The target is the bacterial regulatory protein MarR, from Pseudomonadota.

Target sequence: MTRKKTSADKGLDFGILPSLAGYQLRLAQIAIFRDFAAALGEFDVTPGLFGVIVIIDANPGLKQSELARAAHLDRSTVVSVIDNLERRRLVERRPAENDRRSNALVLTPDGIALLKKLKRRVGEHEKRLVEHLSEEERVTLVTLLQKIFPEQR

Starting minibinder: DRDRDRDRDRGSFYWYLMSFIFWFIYYYDRGNYEKVRELIRAYRKKFPGSKRMQEALDYYESLLD

The predicted pose of the binder on its target:
């Protein structure tokens, strides 16, 4: 039995909505956030913050200005995000030698340890998300989403 | 430059809105309605001039009724 019981089982007709890709993406977004809350919330980490930590880990010495551009955040917002991570001792700011406005970012040992735990939890979340998809279907899904939203690069 | 400022403004709004929705779901699903009310109040104080944020908060607050 794979069918969910919803209010729809009481005779509601959703018309063309189930055939619209945008409608299905909206439903998927809600479901993904609910599962992410279960996976990440106890660590005081949102999906956005997880992404920031991942980017810093992958690019040791990344400048705050580069992070702001990559995340489409204004300067004050990225400062606030990094202040939060620094207060939690997860990220370290290192001043660039010849540019005071540019802080080089690295994860601390505690940040690396937390990221390891978060990656495991996100991996479990991803397995649940795609458990009914073949490997080929999973790759196709990602490709199709990138076609729809090319500016995400 | 106006287009770059608008793009960054939209990104920061999205960051805060998605963060709010995430924590709303987290606390709401766990029955911690006191934390949900604290969250809404904090966001109202943080973004008093953002009509879009206030309208979103109104919607989520109505779910507690």
């Amino acid at each position: 039995m794979t069918r969910k019981k919803t209010s729809a089982d009481k005779g509601l007709d959703f018309g063309i909505l189930p055939s619209l890709a945008g409608y299905q993406l909206r439903l998927a977004q809600i479901a993904i956030f609910r599962d992410f809350a279960a996976a990440l919330g106890e660590f005081d980490v949102t999906p956005g913050l997880f992404g920031v930590i991942v980017i810093i880990d992958a690019n040791p010495g990344l400048k705050q200005s580069e992070l702001a551009r990559a995340a489409h955040l204004d300067r004050s917002t990225v400062v606030s995000v990094i202040d939060n991570l620094e207060r939690r001792r997860l990220v370290e700011r290192r001043p660039a030698e010849n540019d005071r406005r540019s802080n080089a970012l690295v994860l601390t040992p505690d940040g690396i340890a937390l990221l390891k735990k978060l990656k495991r939890r996100v991996g479990e979340h991803e397995k649940r998300l795609v458990e009914h998809l073949s490997e080929e279907e999973r790759v196709t899904l990602v490709t199709l989403l990138q076609k729809i939203f090319p500016e995400q690069r | 430059d106006r287009d770059r400022d608008r793009d960054r403004d939209r990104g920061s709004f999205y960051w805060y809105l998605m963060s709010f929705i995430f924590w709303f779901i987290y606390y709401y699903d766990r029955g911690n309605y006191e934390k949900v009310r604290e969250l809404i109040r904090a966001y109202r104080k943080k973004f008093p001039g953002s009509k879009r944020m206030q309208e979103a908060l109104d919607y989520y607050e109505s779910l507690l009724d």

All the structures and effects on binding that follow are computed, not measured.

## Step 1: M18A

We begin in the binder's first helix, where Met18 rests against the target's Phe33. Binding after M18A is predicted to be about the same. Alanine only grazes the ring, which suggests that methionine's contact contributes little. The starting design remains the running best.

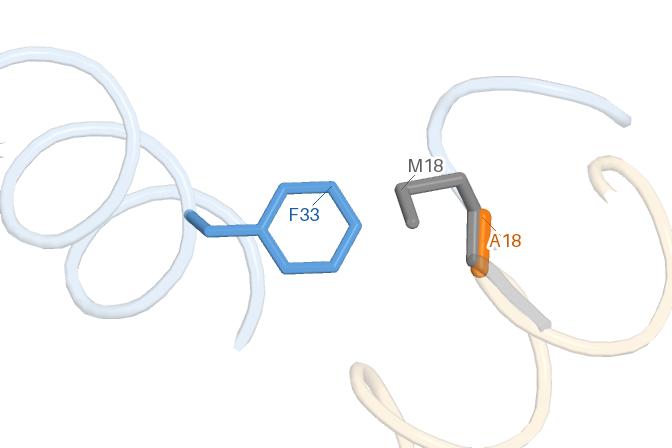
M18A beside target Phe33, with the old side chain in gray, the new one in orange and the target in blue. Throughout, dashed lines are the polar contacts of just the one model drawn; the description keeps to bonds found in a majority of the models.

## Step 2: D29E

Further along that helix, D29E lengthens an acidic side chain that forms a salt bridge with the target's Arg34. The predicted result for D29E: a neutral change, and we leave it behind. Glutamate keeps the bridge and adds some packing, so either acid seems to serve.

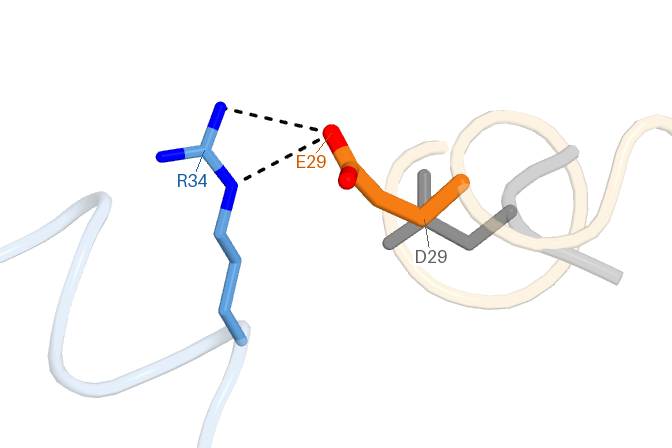
D29E beside target Arg34.

## Step 3: R8M/Y59K

The binder's Arg8, in a loop, touches target Leu73 and Asp74, while its Tyr59, in the third helix, has no lasting target contact. The R8M/Y59K variant's predicted affinity rises above the running best, so both changes carry forward.

Met8 only brushes Asp74, Lys59 stays off the target, and binder Trp15 gains a contact with target Leu49. Perhaps the tryptophan settles in better, but we can't credit either change alone.

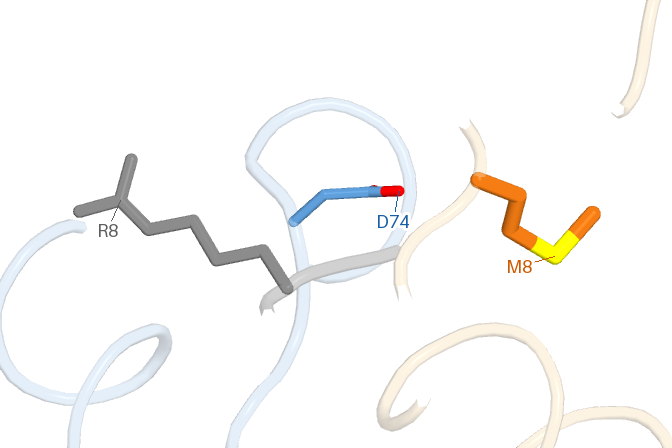
R8M near target Asp74, with the old binder laid onto the new pose.

## Step 4: S12Y/M18W

Now we enlarge two first-helix residues: Ser12, which hydrogen-bonds to target Asp74 and Thr77, and Met18, beside target Phe33. In the prediction, S12Y/M18W leaves the binder holding the target far less tightly.

Trp18 reaches target Gln29 as well as Phe33, but Tyr12 loses the hydrogen bonds, and binder Tyr16 leaves Thr77. A bulky ring probably cannot put its hydroxyl where serine does. We drop both changes.

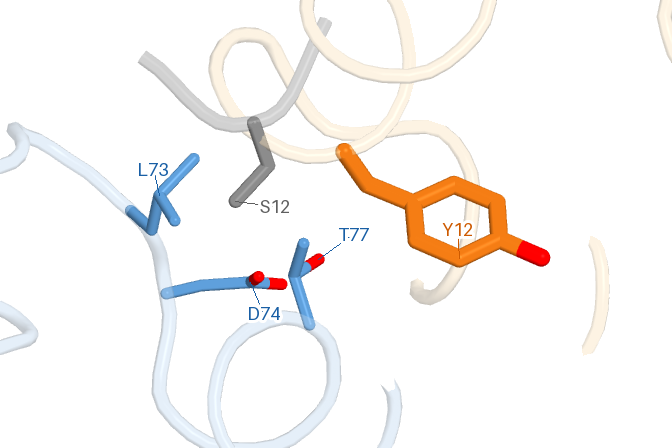
S12Y with target Leu73, Asp74 and Thr77.

## Step 5: S12T/M18Q/Y26I

The same two residues change again, along with binder Tyr26, which lies against target Ala37 and Gly41. S12T/M18Q/Y26I, within the binding helix, is predicted to strongly disfavor binding, and is discarded.

No reliable bound arrangement emerges, so we have no new contacts to read. Threonine's extra methyl might crowd the serine site, though either other change could be responsible.

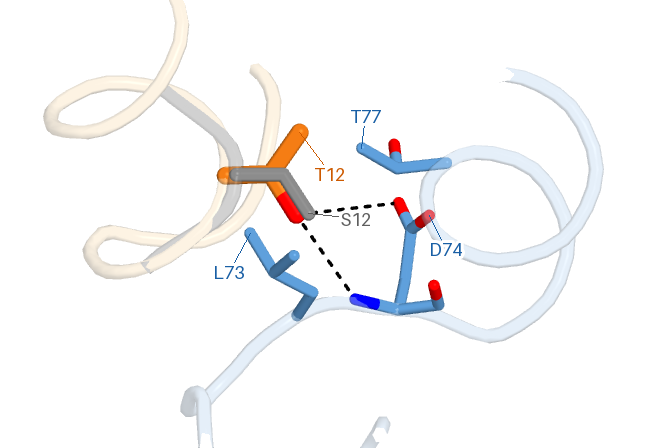
S12T with target Leu73, Asp74 and Thr77.

## Step 6: D9E/S12N/Y16L

The binder's loop residue Asp9 sits against target Asp74, its Tyr16 meets target Thr77, and its Ser12 hydrogen-bonds to both partners. Binding after D9E/S12N/Y16L is predicted to be far weaker, so the running best stands.

Again, the binder cannot be placed with confidence. Glutamate retains a potentially repulsive charge, and asparagine may not reproduce serine's bonding geometry, but the cause is unresolved.

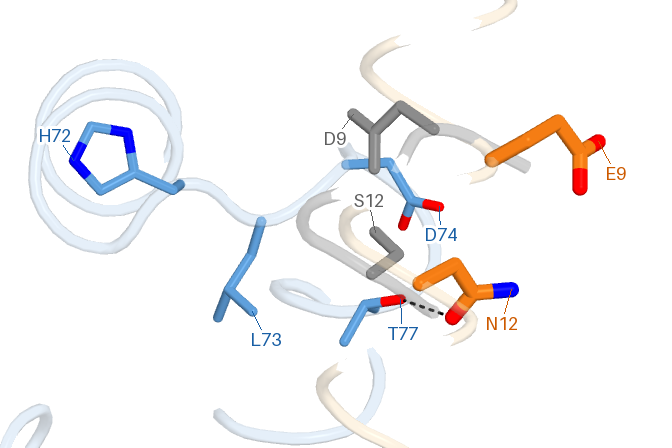
S12N and D9E with target His72, Leu73, Asp74 and Thr77.

## Step 7: G11D/Y16F/E38R

In the binder's first helix, Gly11 skims target His72 and Leu73, and Tyr16 touches target Thr77. Its second-helix Glu38 has no regular partner on the target. The computed verdict on G11D/Y16F/E38R: a large setback, and we keep none of it.

Asp11 presses against His72 and Phe16 still meets Thr77, but binder Trp15 loses target Leu49. Adding a side chain at position 11 may nudge the helix out of place.

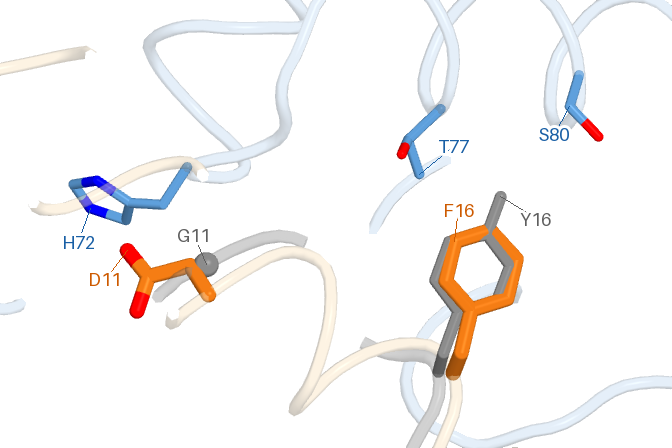
Y16F and G11D with target His72, Thr77 and Ser80.

## Step 8: D9N

D9N swaps an acid for an amide where the binder's loop meets target Asp74. This variant's modelled affinity climbs above the running best, and we adopt it.

Asn9 still touches Asp74. With the size nearly unchanged, the likely benefit is relief from the repulsion between two neighboring negative charges.

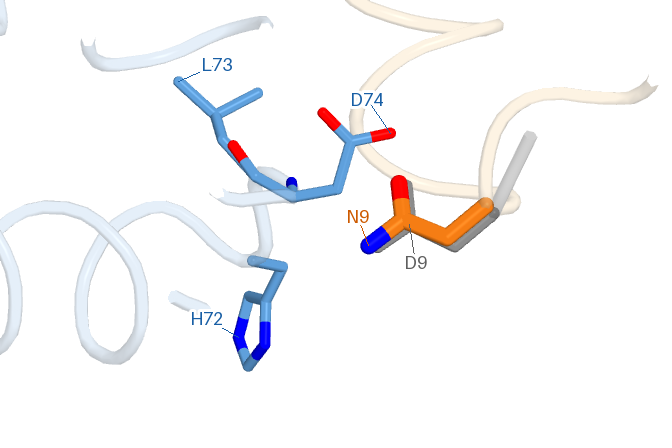
D9N with target His72, Leu73 and Asp74.

## Step 9: W15F/F22L

Next come two first-helix aromatics. Trp15 lies against target Gly48, Leu49, Val52, Leu73, Thr77 and Val81, and Phe22 against target Phe33, Phe36, Ala37, Gly41, Thr46 and Pro47. W15F/F22L is expected to leave the binder gripping less tightly, so we pass over it.

Phe15 gives up Val52 and Thr77, while Leu22 keeps only Phe36, Ala37 and Pro47. Binder Ser19 gains Thr46, but binder Tyr26 loses Gly41. Together, the smaller side chains probably bury less nonpolar surface.

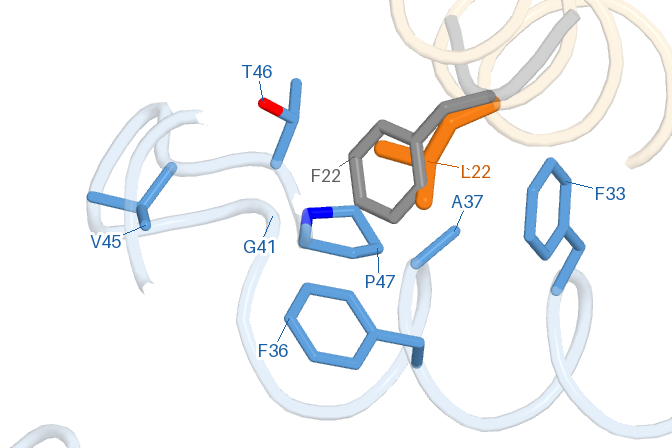
F22L with target residues including Phe33, Phe36, Ala37 and Pro47.

## Step 10: M18N/F22L/Y60W

F22L returns, now with changes to binder Met18, on target Phe33, and third-helix Tyr60, which has no persistent target contact. M18N/F22L/Y60W is predicted to favor binding and becomes the running best.

Asn18 keeps Phe33 and hydrogen-bonds to target Gln29, while Trp60 reaches target Ile30. This time Leu22 retains all of phenylalanine's partners except Gly41. The new contacts plausibly help, and leucine is tolerated in this company, though no change is isolated.

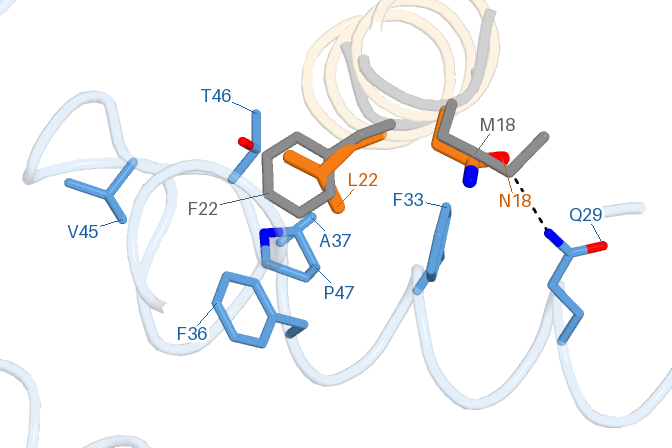
F22L and M18N with target residues including Gln29, Phe33, Phe36 and Pro47.

## Step 11: R30I/W60H

The binder's first-helix Arg30 lightly touches target Ala37 and Ala38, and its Trp60 leans on target Ile30. Binding after R30I/W60H is computed to be much weaker, and both changes go.

There is no trustworthy pose to explain this. Histidine may be too small and polar to cover the target's isoleucine, or the arginine may matter more than its contacts suggest.

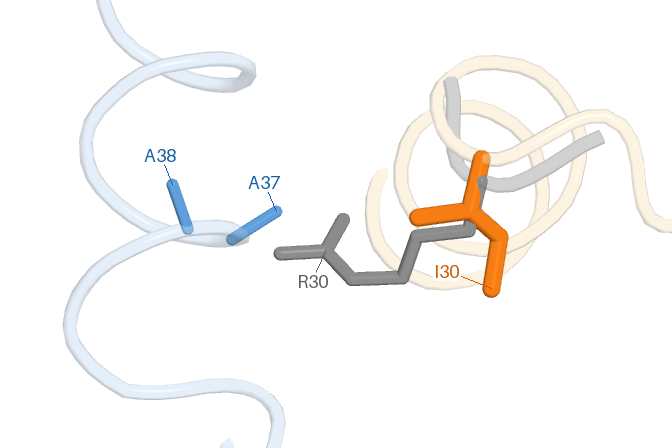
R30I near target Ala37 and Ala38, with the variant laid onto the earlier design's pose.

## Step 12: M8R/W15F

Here binder Met8, just brushing target Asp74, reverts to arginine, and Trp15 shrinks within its largely nonpolar patch. Our predicted summary for M8R/W15F: a setback, so the running best holds.

Arg8 meets target His72, Leu73 and Asp74, and binder Asp7 hydrogen-bonds to His72. But Phe15 misses target Leu49, Val52 and Thr77, binder Asn9 leaves Asp74, and binder Asn18 loses its bond to target Gln29. Both W15F variants fare worse, hinting that this patch needs the larger ring.

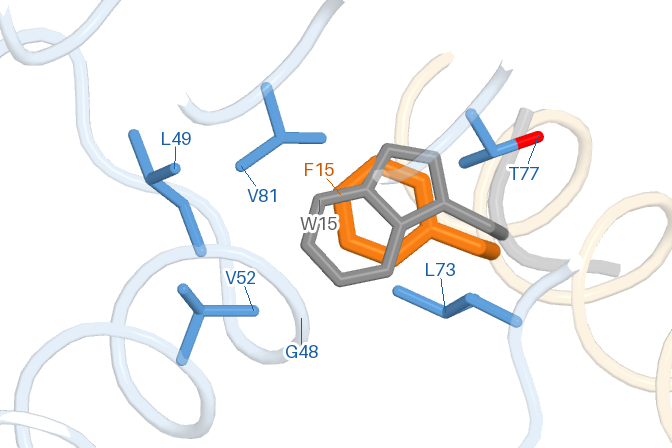
W15F with target Gly48, Leu49, Val52, Leu73, Thr77 and Val81.

## Step 13: I21L/I25T/Y28E

Along the binder's first helix, Ile21, Ile25 and Tyr28 touch target Phe33, Arg34 and Thr2, respectively. The I21L/I25T/Y28E variant's predicted affinity sinks far below the running best, and we set it aside.

Leu21 and Thr25 keep their partners, but Glu28 does not. Binder Asn18 and Trp60 also lose their links to target Gln29 and Ile30. Making this stretch more polar may loosen the surrounding packing.

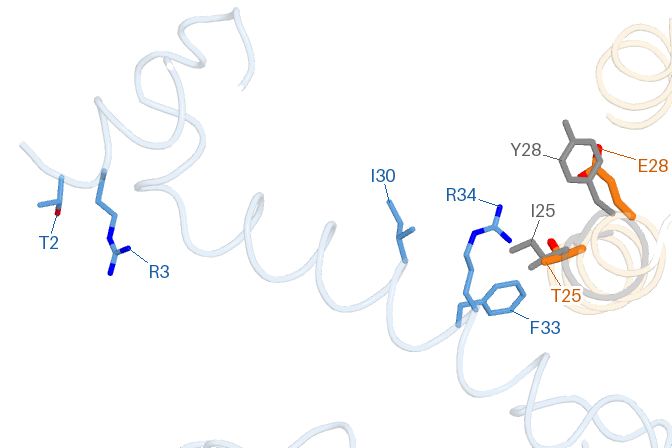
I25T and Y28E with target Thr2, Arg3, Ile30, Phe33 and Arg34.

## Step 14: D29Q

D29Q neutralizes the binder's salt-bridge partner for target Arg34. By prediction, it leaves the binder attached far less tightly, so Asp29 stays.

Gln29 still touches Arg34, but the bridge is gone, and binder Trp60 slips off target Ile30. Remember that glutamate, nearly the same shape, is tolerated in step 2. That points to the negative charge as what matters.

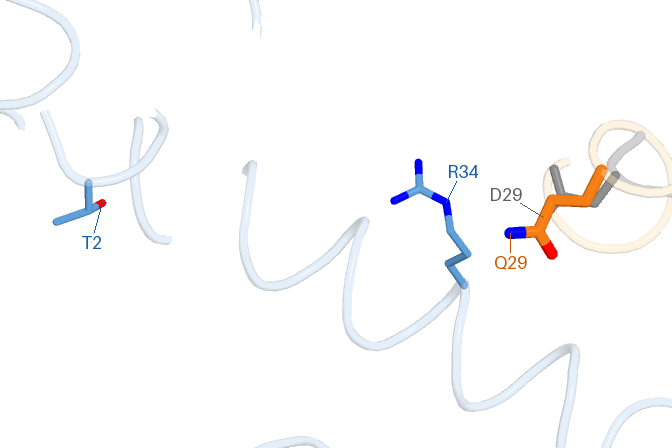
D29Q with target Thr2 and Arg34.

## Step 15: S19N/L63F

The binder's first-helix Ser19 grazes target Thr46, and its third-helix Leu63 touches target Met1. S19N/L63F has a roughly neutral influence on predicted binding and isn't carried forward.

Asn19 settles against Thr46 with a hydrogen bond, while Phe63 loses Met1. The gain and loss may cancel, or both may be minor.

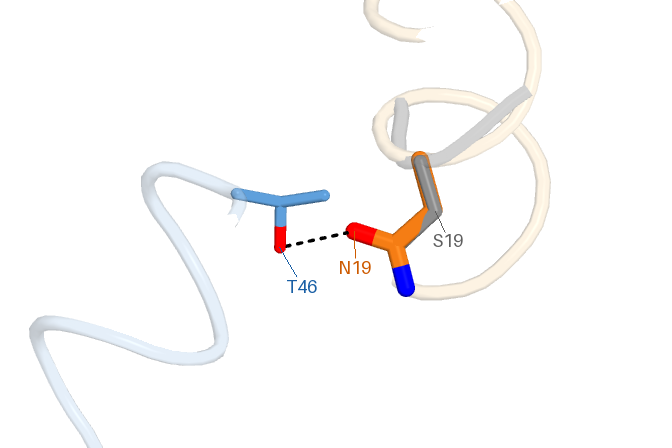
S19N beside target Thr46.

## Step 16: N9S/I25M

We return to binder Asn9, against target Asp74, and binder Ile25, against target Arg34. Modelled binding after N9S/I25M is far weaker, and we keep neither change.

Ser9 hydrogen-bonds to Asp74 through both backbone and side chain, and binder Ser12 adds packing there. Met25, however, shifts to target Ile30, which binder Trp60 loses, and binder Asn18's bond to target Gln29 breaks. Methionine may displace the tryptophan, at a cost the extra hydrogen bonds don't repay.

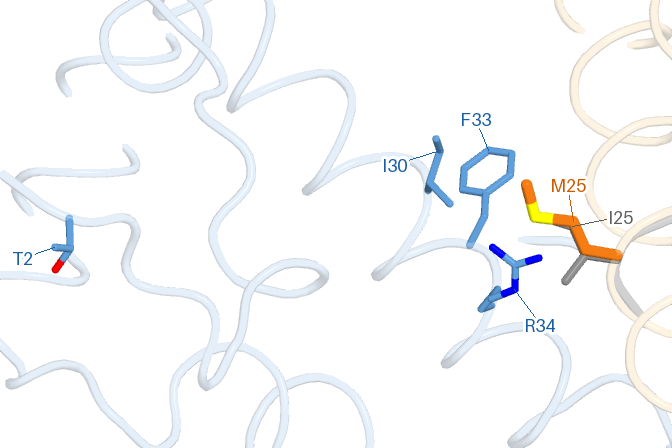
I25M with target Thr2, Ile30, Phe33 and Arg34.

## Step 17: G11L/Y28K

Binder Gly11 lies just within reach of target His72 and Leu73, and binder Tyr28 rests on target Thr2. The computed result for G11L/Y28K: a large setback, leaving the running best unchanged.

Leu11 contacts His72 and binder Asn9 hydrogen-bonds to that residue's backbone, but Lys28 loses Thr2. Crowding at position 11 or losing the ring at 28 could each explain this.

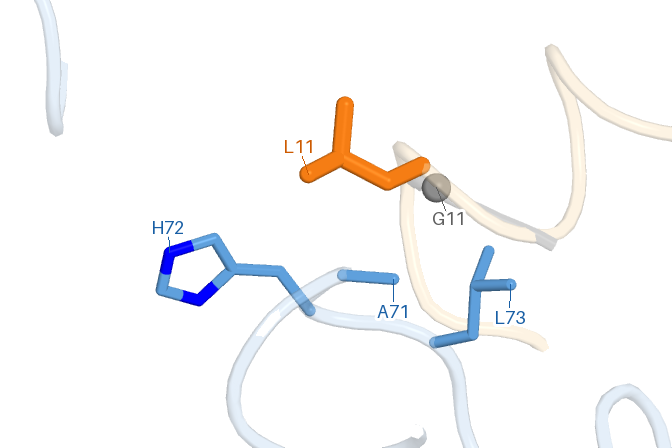
G11L with target Ala71, His72 and Leu73.

## What this target wants

The overall best comes from step 10 and carries R8M/D9N/M18N/F22L/Y59K/Y60W. Its predicted binding is far better than the starting design's, and its interface is modelled with confidence.

Final sequence: DRDRDRDMNRGSFYWYLNSFILWFIYYYDRGNYEKVRELIRAYRKKFPGSKRMQEALDKWESLLD

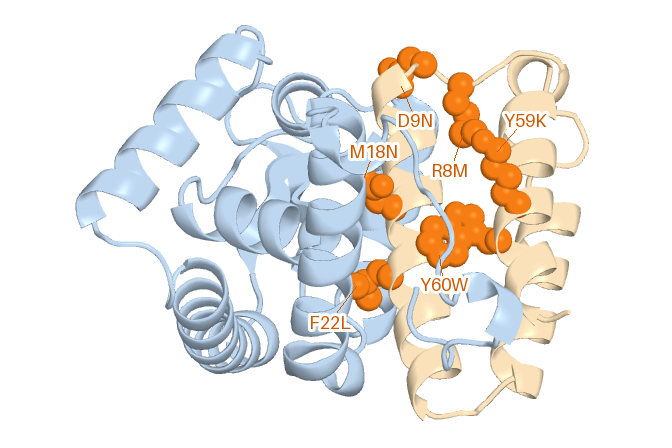
The final complex, with the target in pale blue, the binder in pale orange and side chains that differ from the start as orange spheres.

The binder's first helix carries most of the interface, and the clearest lessons concern charge. The predictions favor an acid at binder position 29, facing target Arg34, and neutral asparagine over aspartate at loop position 9, beside target Asp74.

Less certainly, since these changes come in groups, they favor a small hydrogen-bonding serine at 12, tryptophan at 15 for the patch around target Val52, and a hydrophobic residue at 22, where leucine can suffice. The best design also pairs its Asn18 with target Gln29 and its Trp60 with target Ile30, and keeps packing from its Ile21, Trp23, Ile25, Tyr26 and Tyr28.

The predictions argue against neutralizing position 29, and more tentatively against enlarging 11 or 12, shrinking 15, replacing the isoleucine at 25, or putting a charge at 28.